Scientist: The target is Protein yippee-like: LVCLPTFHSYLPRSHRTYSCVHCRAHLARHEELISKSFQGSHGRAYLFNSVVNVGCGPAEQRLLLTGLHSVADIFCESCKTTLGWKYEQAFESSQKYKEGKFIIEMSHMVKENGWD

The starting design is an 87-residue minibinder: GINFGGIYATEENIQKVVKEVEKKSPIVASLMLRLLRMFRREAPLKLDSIRFDKRLNAFIVHVTLDGQPLELIADIDKREIRIKKLN

Here is the predicted structure of the unmutated complex.
Amino acid sequence: LVCLPTFHSYLPRSHRTYSCVHCRAHLARHEELISKSFQGSHGRAYLFNSVVNVGCGPAEQRLLLTGLHSVADIFCESCKTTLGWKYEQAFESSQKYKEGKFIIEMSHMVKENGWD
Amino acid sequence: GINFGGIYATEENIQKVVKEVEKKSPIVASLMLRLLRMFRREAPLKLDSIRFDKRLNAFIVHVTLDGQPLELIADIDKREIRIKKLN
Repeated sequence: LVCLPTFHSYLPRSHRTYSCVHCRAHLARHEELISKSFQGSHGRAYLFNSVVNVGCGPAEQRLLLTGLHSVADIFCESCKTTLGWKYEQAFESSQKYKEGKFIIEMSHMVKENGWD
Repeated sequence: GINFGGIYATEENIQKVVKEVEKKSPIVASLMLRLLRMFRREAPLKLDSIRFDKRLNAFIVHVTLDGQPLELIADIDKREIRIKKLN
């Protein structure tokens, strides 16, 4: 069996990513980040256009400081740690941009690849 | 906690609920006031009870809106109110 040279050893990393703090599963690319200006239970939270390797809980109505929303908690699919929430519906017109988007709390993720 | 026994909501007894929440958080109390006023505007609202749950750091408020029992969880840390239907 011949061990071939690994091509990835010579390629620059091209994407900045975020991973689960507990299990290091990939969660999101930095290019999917919409806003850093959200707040979670344990500090800052980031709004992403899309995420990977997450599961969703049931949707519930919640009255937030920004108005009534329907949201579902999200968790890491690999290790089941709670990550944040997905906005299913926003009832205020000014908040509709959040629908279908994901919040991950900074305390639950680490920066990986491409942050040098 | 306070047991209201299912009386129809008035501004006075809504303020009693809001004042209980205000003991822990003026911000969450303002959310509770908004929610209860919104409910009362939309349909007949009865107040059932309010208690504080130390484990959750949250007020648990039971109301009945247009005959539907609801549990409102006013989370002090998250600054939000979760709305759950009860059977």

Where do they meet?

Colleague: Binder strand 5 pairs with the target strand spanning E60 to L63. Binder helix 2 covers target L63 and L65, and the loop before strand 5 reaches target S41. Structures and outcomes alike are computed rather than measured, with each effect inferred by comparing predicted interfaces.

Scientist: What does E80->T do?

Colleague: Binder E80, in strand 5, forms a salt bridge with target R62 and rests against L64. The variant ranks far lower than the start and has no reliable placement on the target. Threonine may be too short and polar to cover target L64.

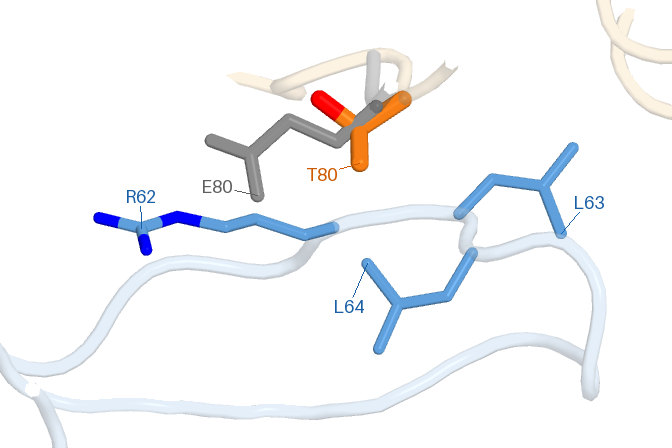
E80->T is shown with the old side chain gray, the new one orange, and target R62, L63 and L64 blue. The close-ups each come from a single predicted structure, whose polar contacts are dashed; a bond that most other predictions lack is treated as absent in the text.

Scientist: And K24->R?

Colleague: Binder K24, in helix 1, makes no consistent target contact. Predicted affinity is essentially unchanged. Arginine finds no steady partner either, probably because it lies away from the site, so K24 stays.

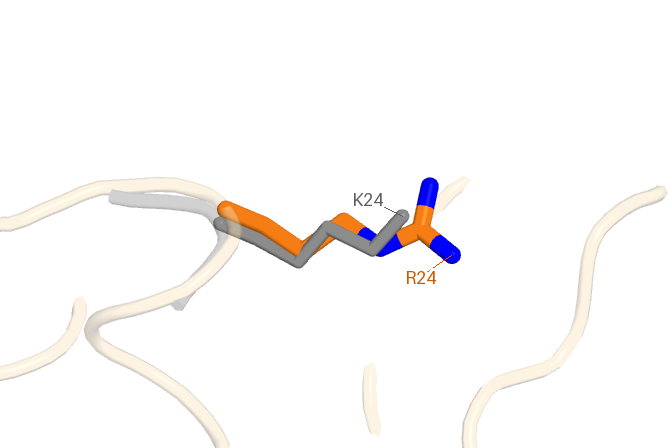
K24->R is shown with no target residue close enough to draw.

Scientist: What about I27->W?

Colleague: Binder I27, in helix 2, only grazes target L65. This mutation is expected to reduce affinity greatly. The binder's position becomes uncertain, perhaps because the bulky ring disturbs how the helix sits.

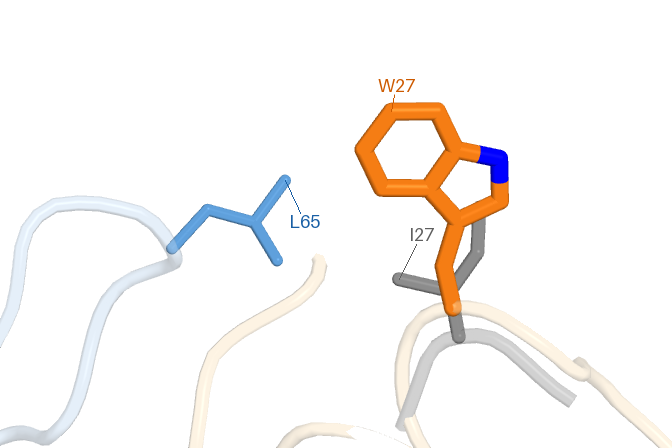
I27->W appears beside target L65.

Scientist: How does E80->L fare?

Colleague: It replaces the glutamate that pairs with target R62 and touches L64. Predicted affinity increases, and this variant becomes the current lead. Leucine gives up the salt bridge but keeps the L64 contact, suggesting that nonpolar coverage matters more here than charge.

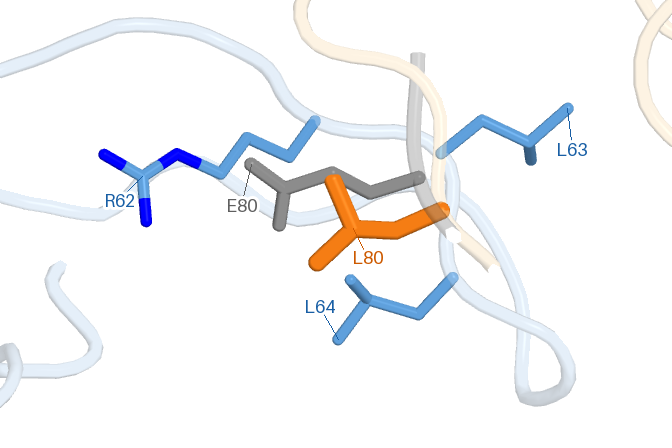
E80->L appears with target R62, L63 and L64.

Scientist: With L80 in place, what does K78->A do?

Colleague: Binder K78, in the loop, lies against target S41. In this background the mutation is predicted to be severely damaging. No dependable arrangement emerges, and the old contact doesn't explain so large a drop.

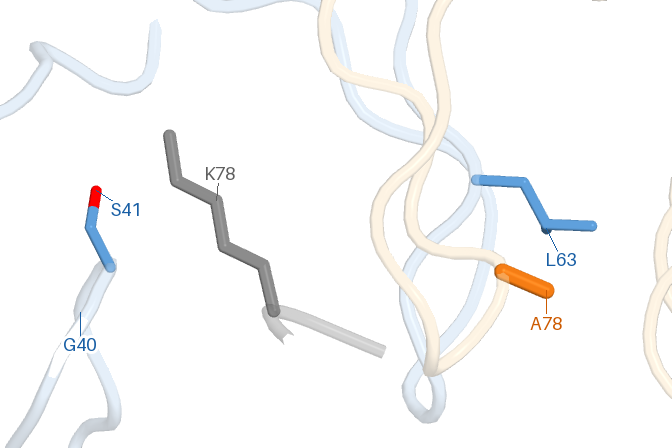
K78->A is laid onto the earlier design's pose, beside target G40, S41 and L63.

Scientist: And K78->Y?

Colleague: The same lysine beside target S41 becomes an aromatic residue. The variant ranks far below the current lead. It cannot be placed reliably, possibly because a rigid ring fits this loop poorly.

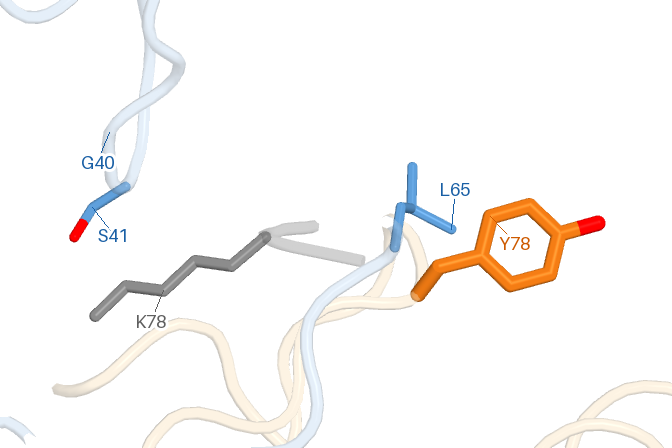
K78->Y is laid onto the earlier design's pose, beside target G40, S41 and L65.

Scientist: What happens with I83->Q?

Colleague: Binder I83, in strand 5, leans on target Q61, and their backbones share a hydrogen bond. Predicted affinity decreases sharply, leaving no trustworthy pose. Isoleucine's nonpolar, beta-branched side chain may hold the strand in shape for pairing.

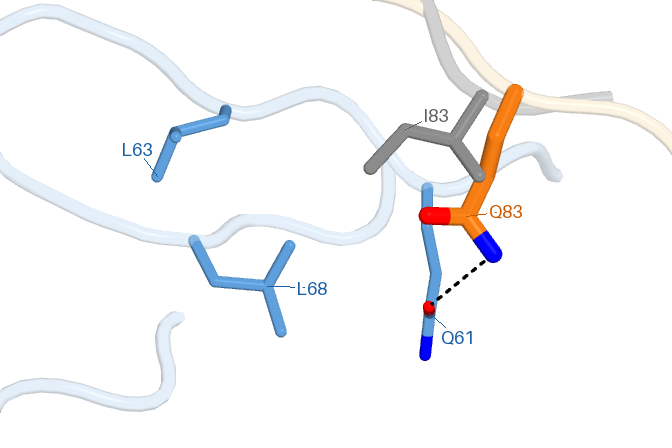
I83->Q is shown with target Q61, L63 and L68.

Scientist: What about R82->K?

Colleague: Binder R82, in strand 5, touches target E60 and R62, forming a salt bridge with E60 despite R62's nearby positive charge. The variant underperforms in silico. Lysine stays against target R62 but loses E60, so it probably keeps the repulsion without the compensating attraction.

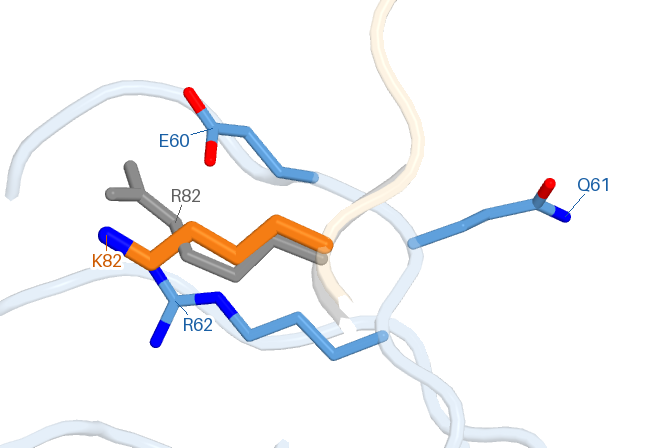
R82->K appears with target E60, Q61 and R62.

Scientist: How does L31->M compare?

Colleague: Binder L31, in helix 2, sits against target L63 and L65. Methionine is predicted to be tolerated, ranking about level. It also reaches target L64, while target L63 gains packing from binder I81 and loses it from binder L35. These shifts may cancel out, and the current lead keeps L31.

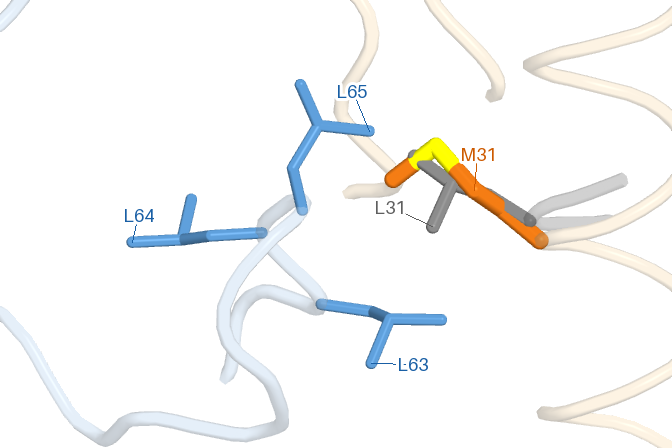
L31->M is shown beside target L63, L64 and L65.

Scientist: And R82->H?

Colleague: This replaces the arginine that bridges to target E60 and lies along R62. It is expected to reduce affinity substantially. Histidine retains only the R62 contact, and a new salt bridge between binder R34 and target E92 apparently cannot compensate. As with lysine, losing target E60 is a likely cause.

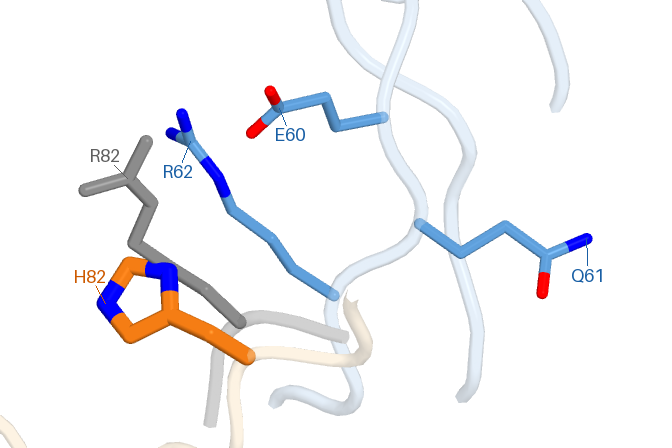
R82->H appears with target E60, Q61 and R62.

Scientist: What does I83->L do?

Colleague: Binder I83 meets target Q61 through both packing and backbone pairing. Its isomer ranks far lower, with no well-defined binding mode. Since leucine is also nonpolar, isoleucine's shape or strand preference seems to matter beyond hydrophobicity.

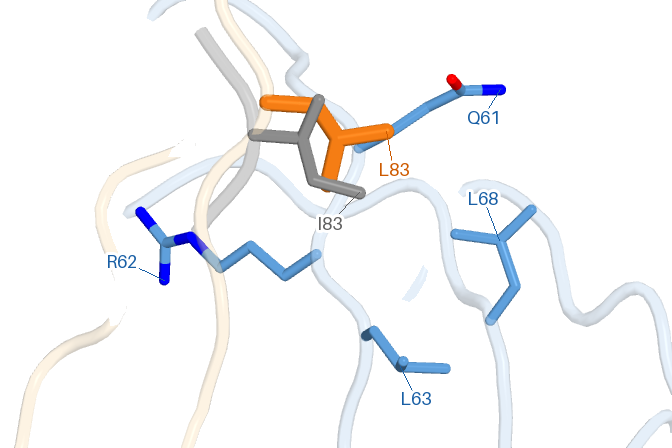
I83->L is shown with target Q61, R62, L63 and L68.

Scientist: What about R79->P?

Colleague: Binder R79, in the loop, just brushes target L65. Proline is predicted to be advantageous and joins L80 in the current lead. It nestles against target Q39 and L65. Meanwhile binder L80 reaches target W85, and binder R34 hydrogen-bonds to the backbone of target L65. Proline restricts its own backbone, which may settle the loop into a shape that fits the site.

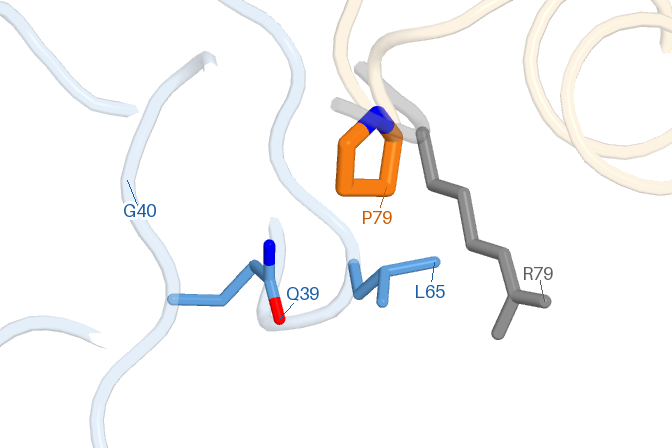
R79->P appears beside target Q39, G40 and L65.

Scientist: And L80->P?

Colleague: Binder L80 now contacts target L64 and W85. Predicted affinity decreases steeply, and the complex has no reliable geometry. Proline lacks a backbone NH and suits strands poorly, so it probably distorts strand 5 as well as removing leucine's reach.

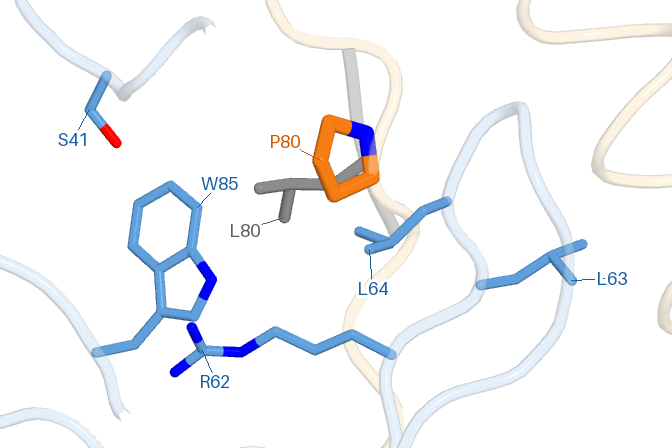
L80->P is shown with target S41, R62, L63, L64 and W85.

Scientist: How does P79->Q fare?

Colleague: Binder P79 rests against target Q39 and L65. The variant ranks lower than the current lead. Glutamine only skims L65, and binder L80 loses target W85, as might follow from a looser loop.

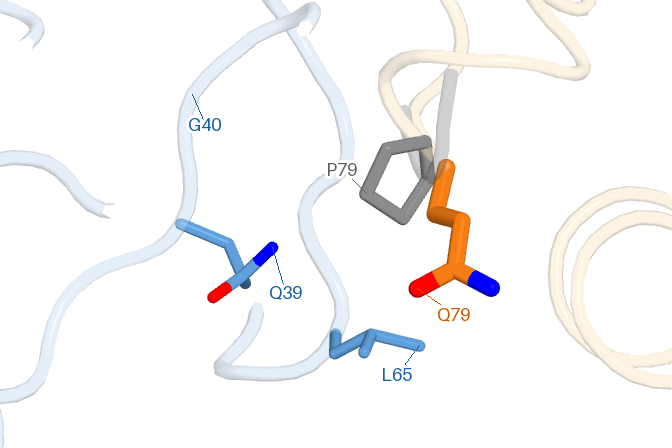
P79->Q appears beside target Q39, G40 and L65.

Scientist: What about P79->S?

Colleague: A small polar residue replaces the proline touching target Q39 and L65. This also underperforms in silico. Serine hardly reaches L65, and binder L80 again parts from target W85. Arginine, glutamine and serine differ widely yet all trail proline, which points to its ring as the useful feature.

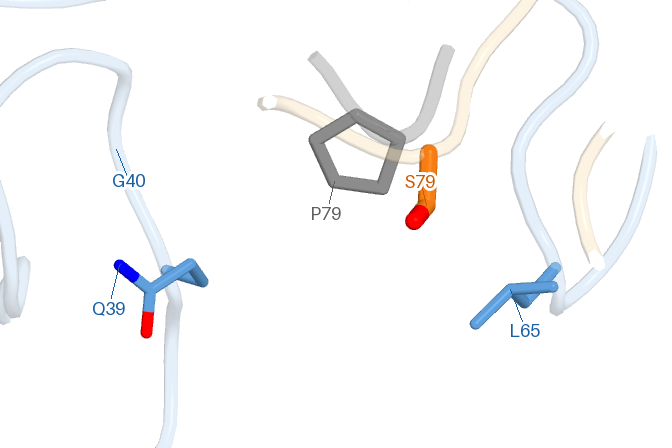
P79->S appears beside target Q39, G40 and L65.

Scientist: What happens with I81->T?

Colleague: Binder I81, in strand 5, hydrogen-bonds backbone to backbone with target L63. The mutation is predicted to be highly damaging, and the binder's placement is unresolved. Threonine keeps the beta branch but adds a hydroxyl, so nonpolar character probably helps seat this strand.

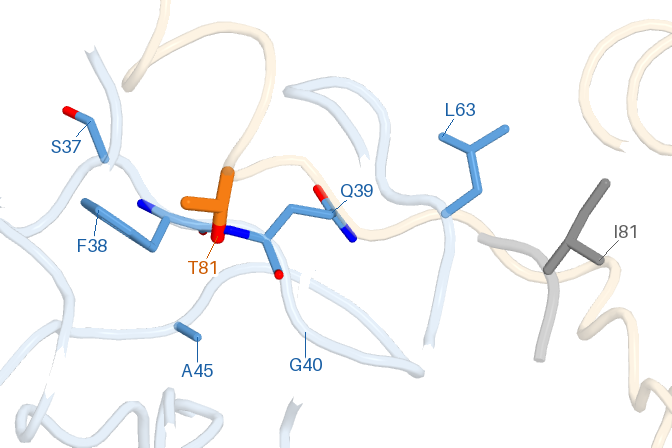
I81->T is laid onto the earlier design's pose, with target S37, F38, Q39, G40, A45 and L63.

Scientist: And I81->Y?

Colleague: This puts a ring on the residue whose backbone pairs with target L63. The variant ranks far lower and yields no convincing pose. Tyrosine may be too large; together with threonine, it suggests a need for a compact nonpolar side chain.

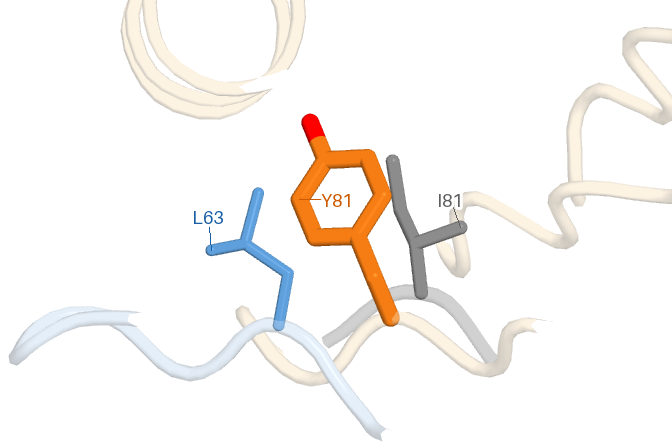
I81->Y is shown beside target L63.

Scientist: What does K78->A do in the design carrying P79 and L80?

Colleague: Here binder K78 touches target S41 and H42. Alanine is expected to enhance affinity, and it enters the current lead. It stays against target S41 and its backbone hydrogen-bonds to target Q39. Binder P79 loses its Q39 contact, and binder R34 loses its bond to target L65. The only difference from the earlier K78->A variant is P79, so the effect depends on that neighbour. Perhaps proline holds the loop where alanine's backbone can reach Q39.

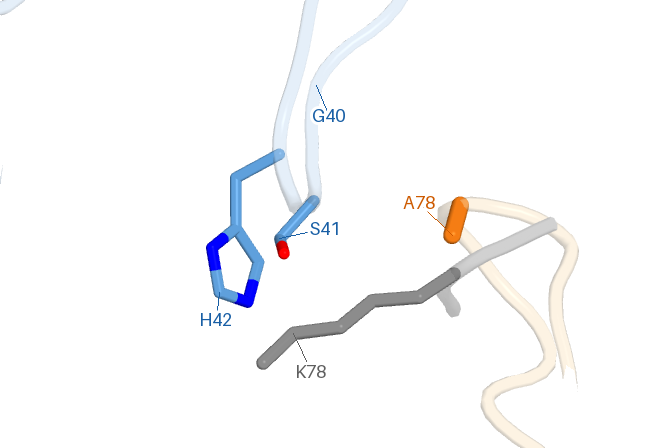
K78->A appears with target G40, S41 and H42.

Scientist: How does L31->W compare?

Colleague: Binder L31 covers target L63 and L65. Predicted affinity decreases greatly, with no dependable placement. Given that methionine is tolerated, the patch seems to accept a flexible aliphatic chain but not a broad, rigid ring.

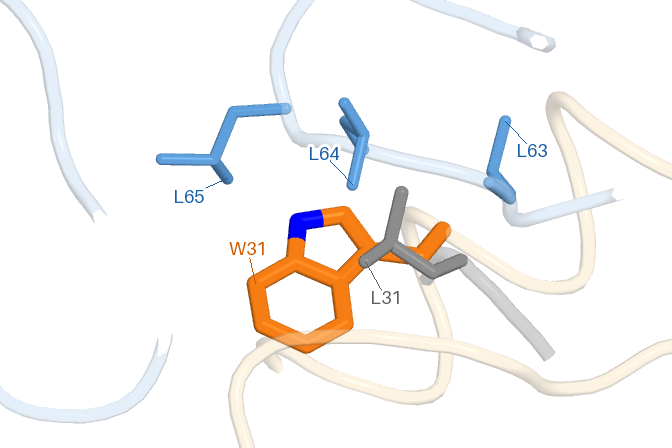
L31->W is shown beside target L63, L64 and L65.

Scientist: Which design ranks highest overall?

Colleague: The one carrying K78->A + R79->P + E80->L. It ranks far higher than the start, and its interface is predicted with confidence.

Its sequence is: GINFGGIYATEENIQKVVKEVEKKSPIVASLMLRLLRMFRREAPLKLDSIRFDKRLNAFIVHVTLDGQPLELIADIDAPLIRIKKLN

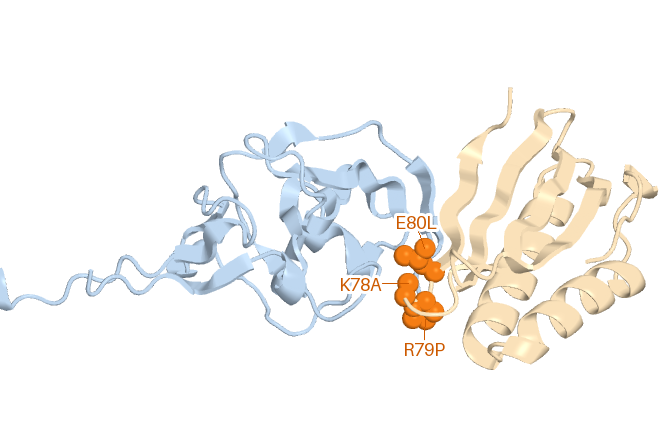
The final complex shows the target in pale blue and the binder in pale orange, with side chains that differ from the start as orange spheres.

Scientist: So what does this target want from a binder?

Colleague: The predictions favor a paired strand, with the backbones of binder I81 and I83 bonded to target L63 and Q61, and isoleucine preferred over the alternatives tried at both positions. Along that strand they favor leucine at 80, against target L64 and W85, and arginine at 82, reaching target E60. In the binder's loop they favor proline at 79 beside target L65 and, only with that proline present, alanine at 78 near target Q39 and S41. From helix 2, binder L31 and L35 supply aliphatic cover for target L63, with L31 also meeting L65.

They argue against large aromatics at binder positions 27, 31 and 81, and against tyrosine at 78, at least without P79. They also disfavor polar replacements at 79, 80, 81 and 83, proline at 80, and shorter side chains at 82 that lose target E60.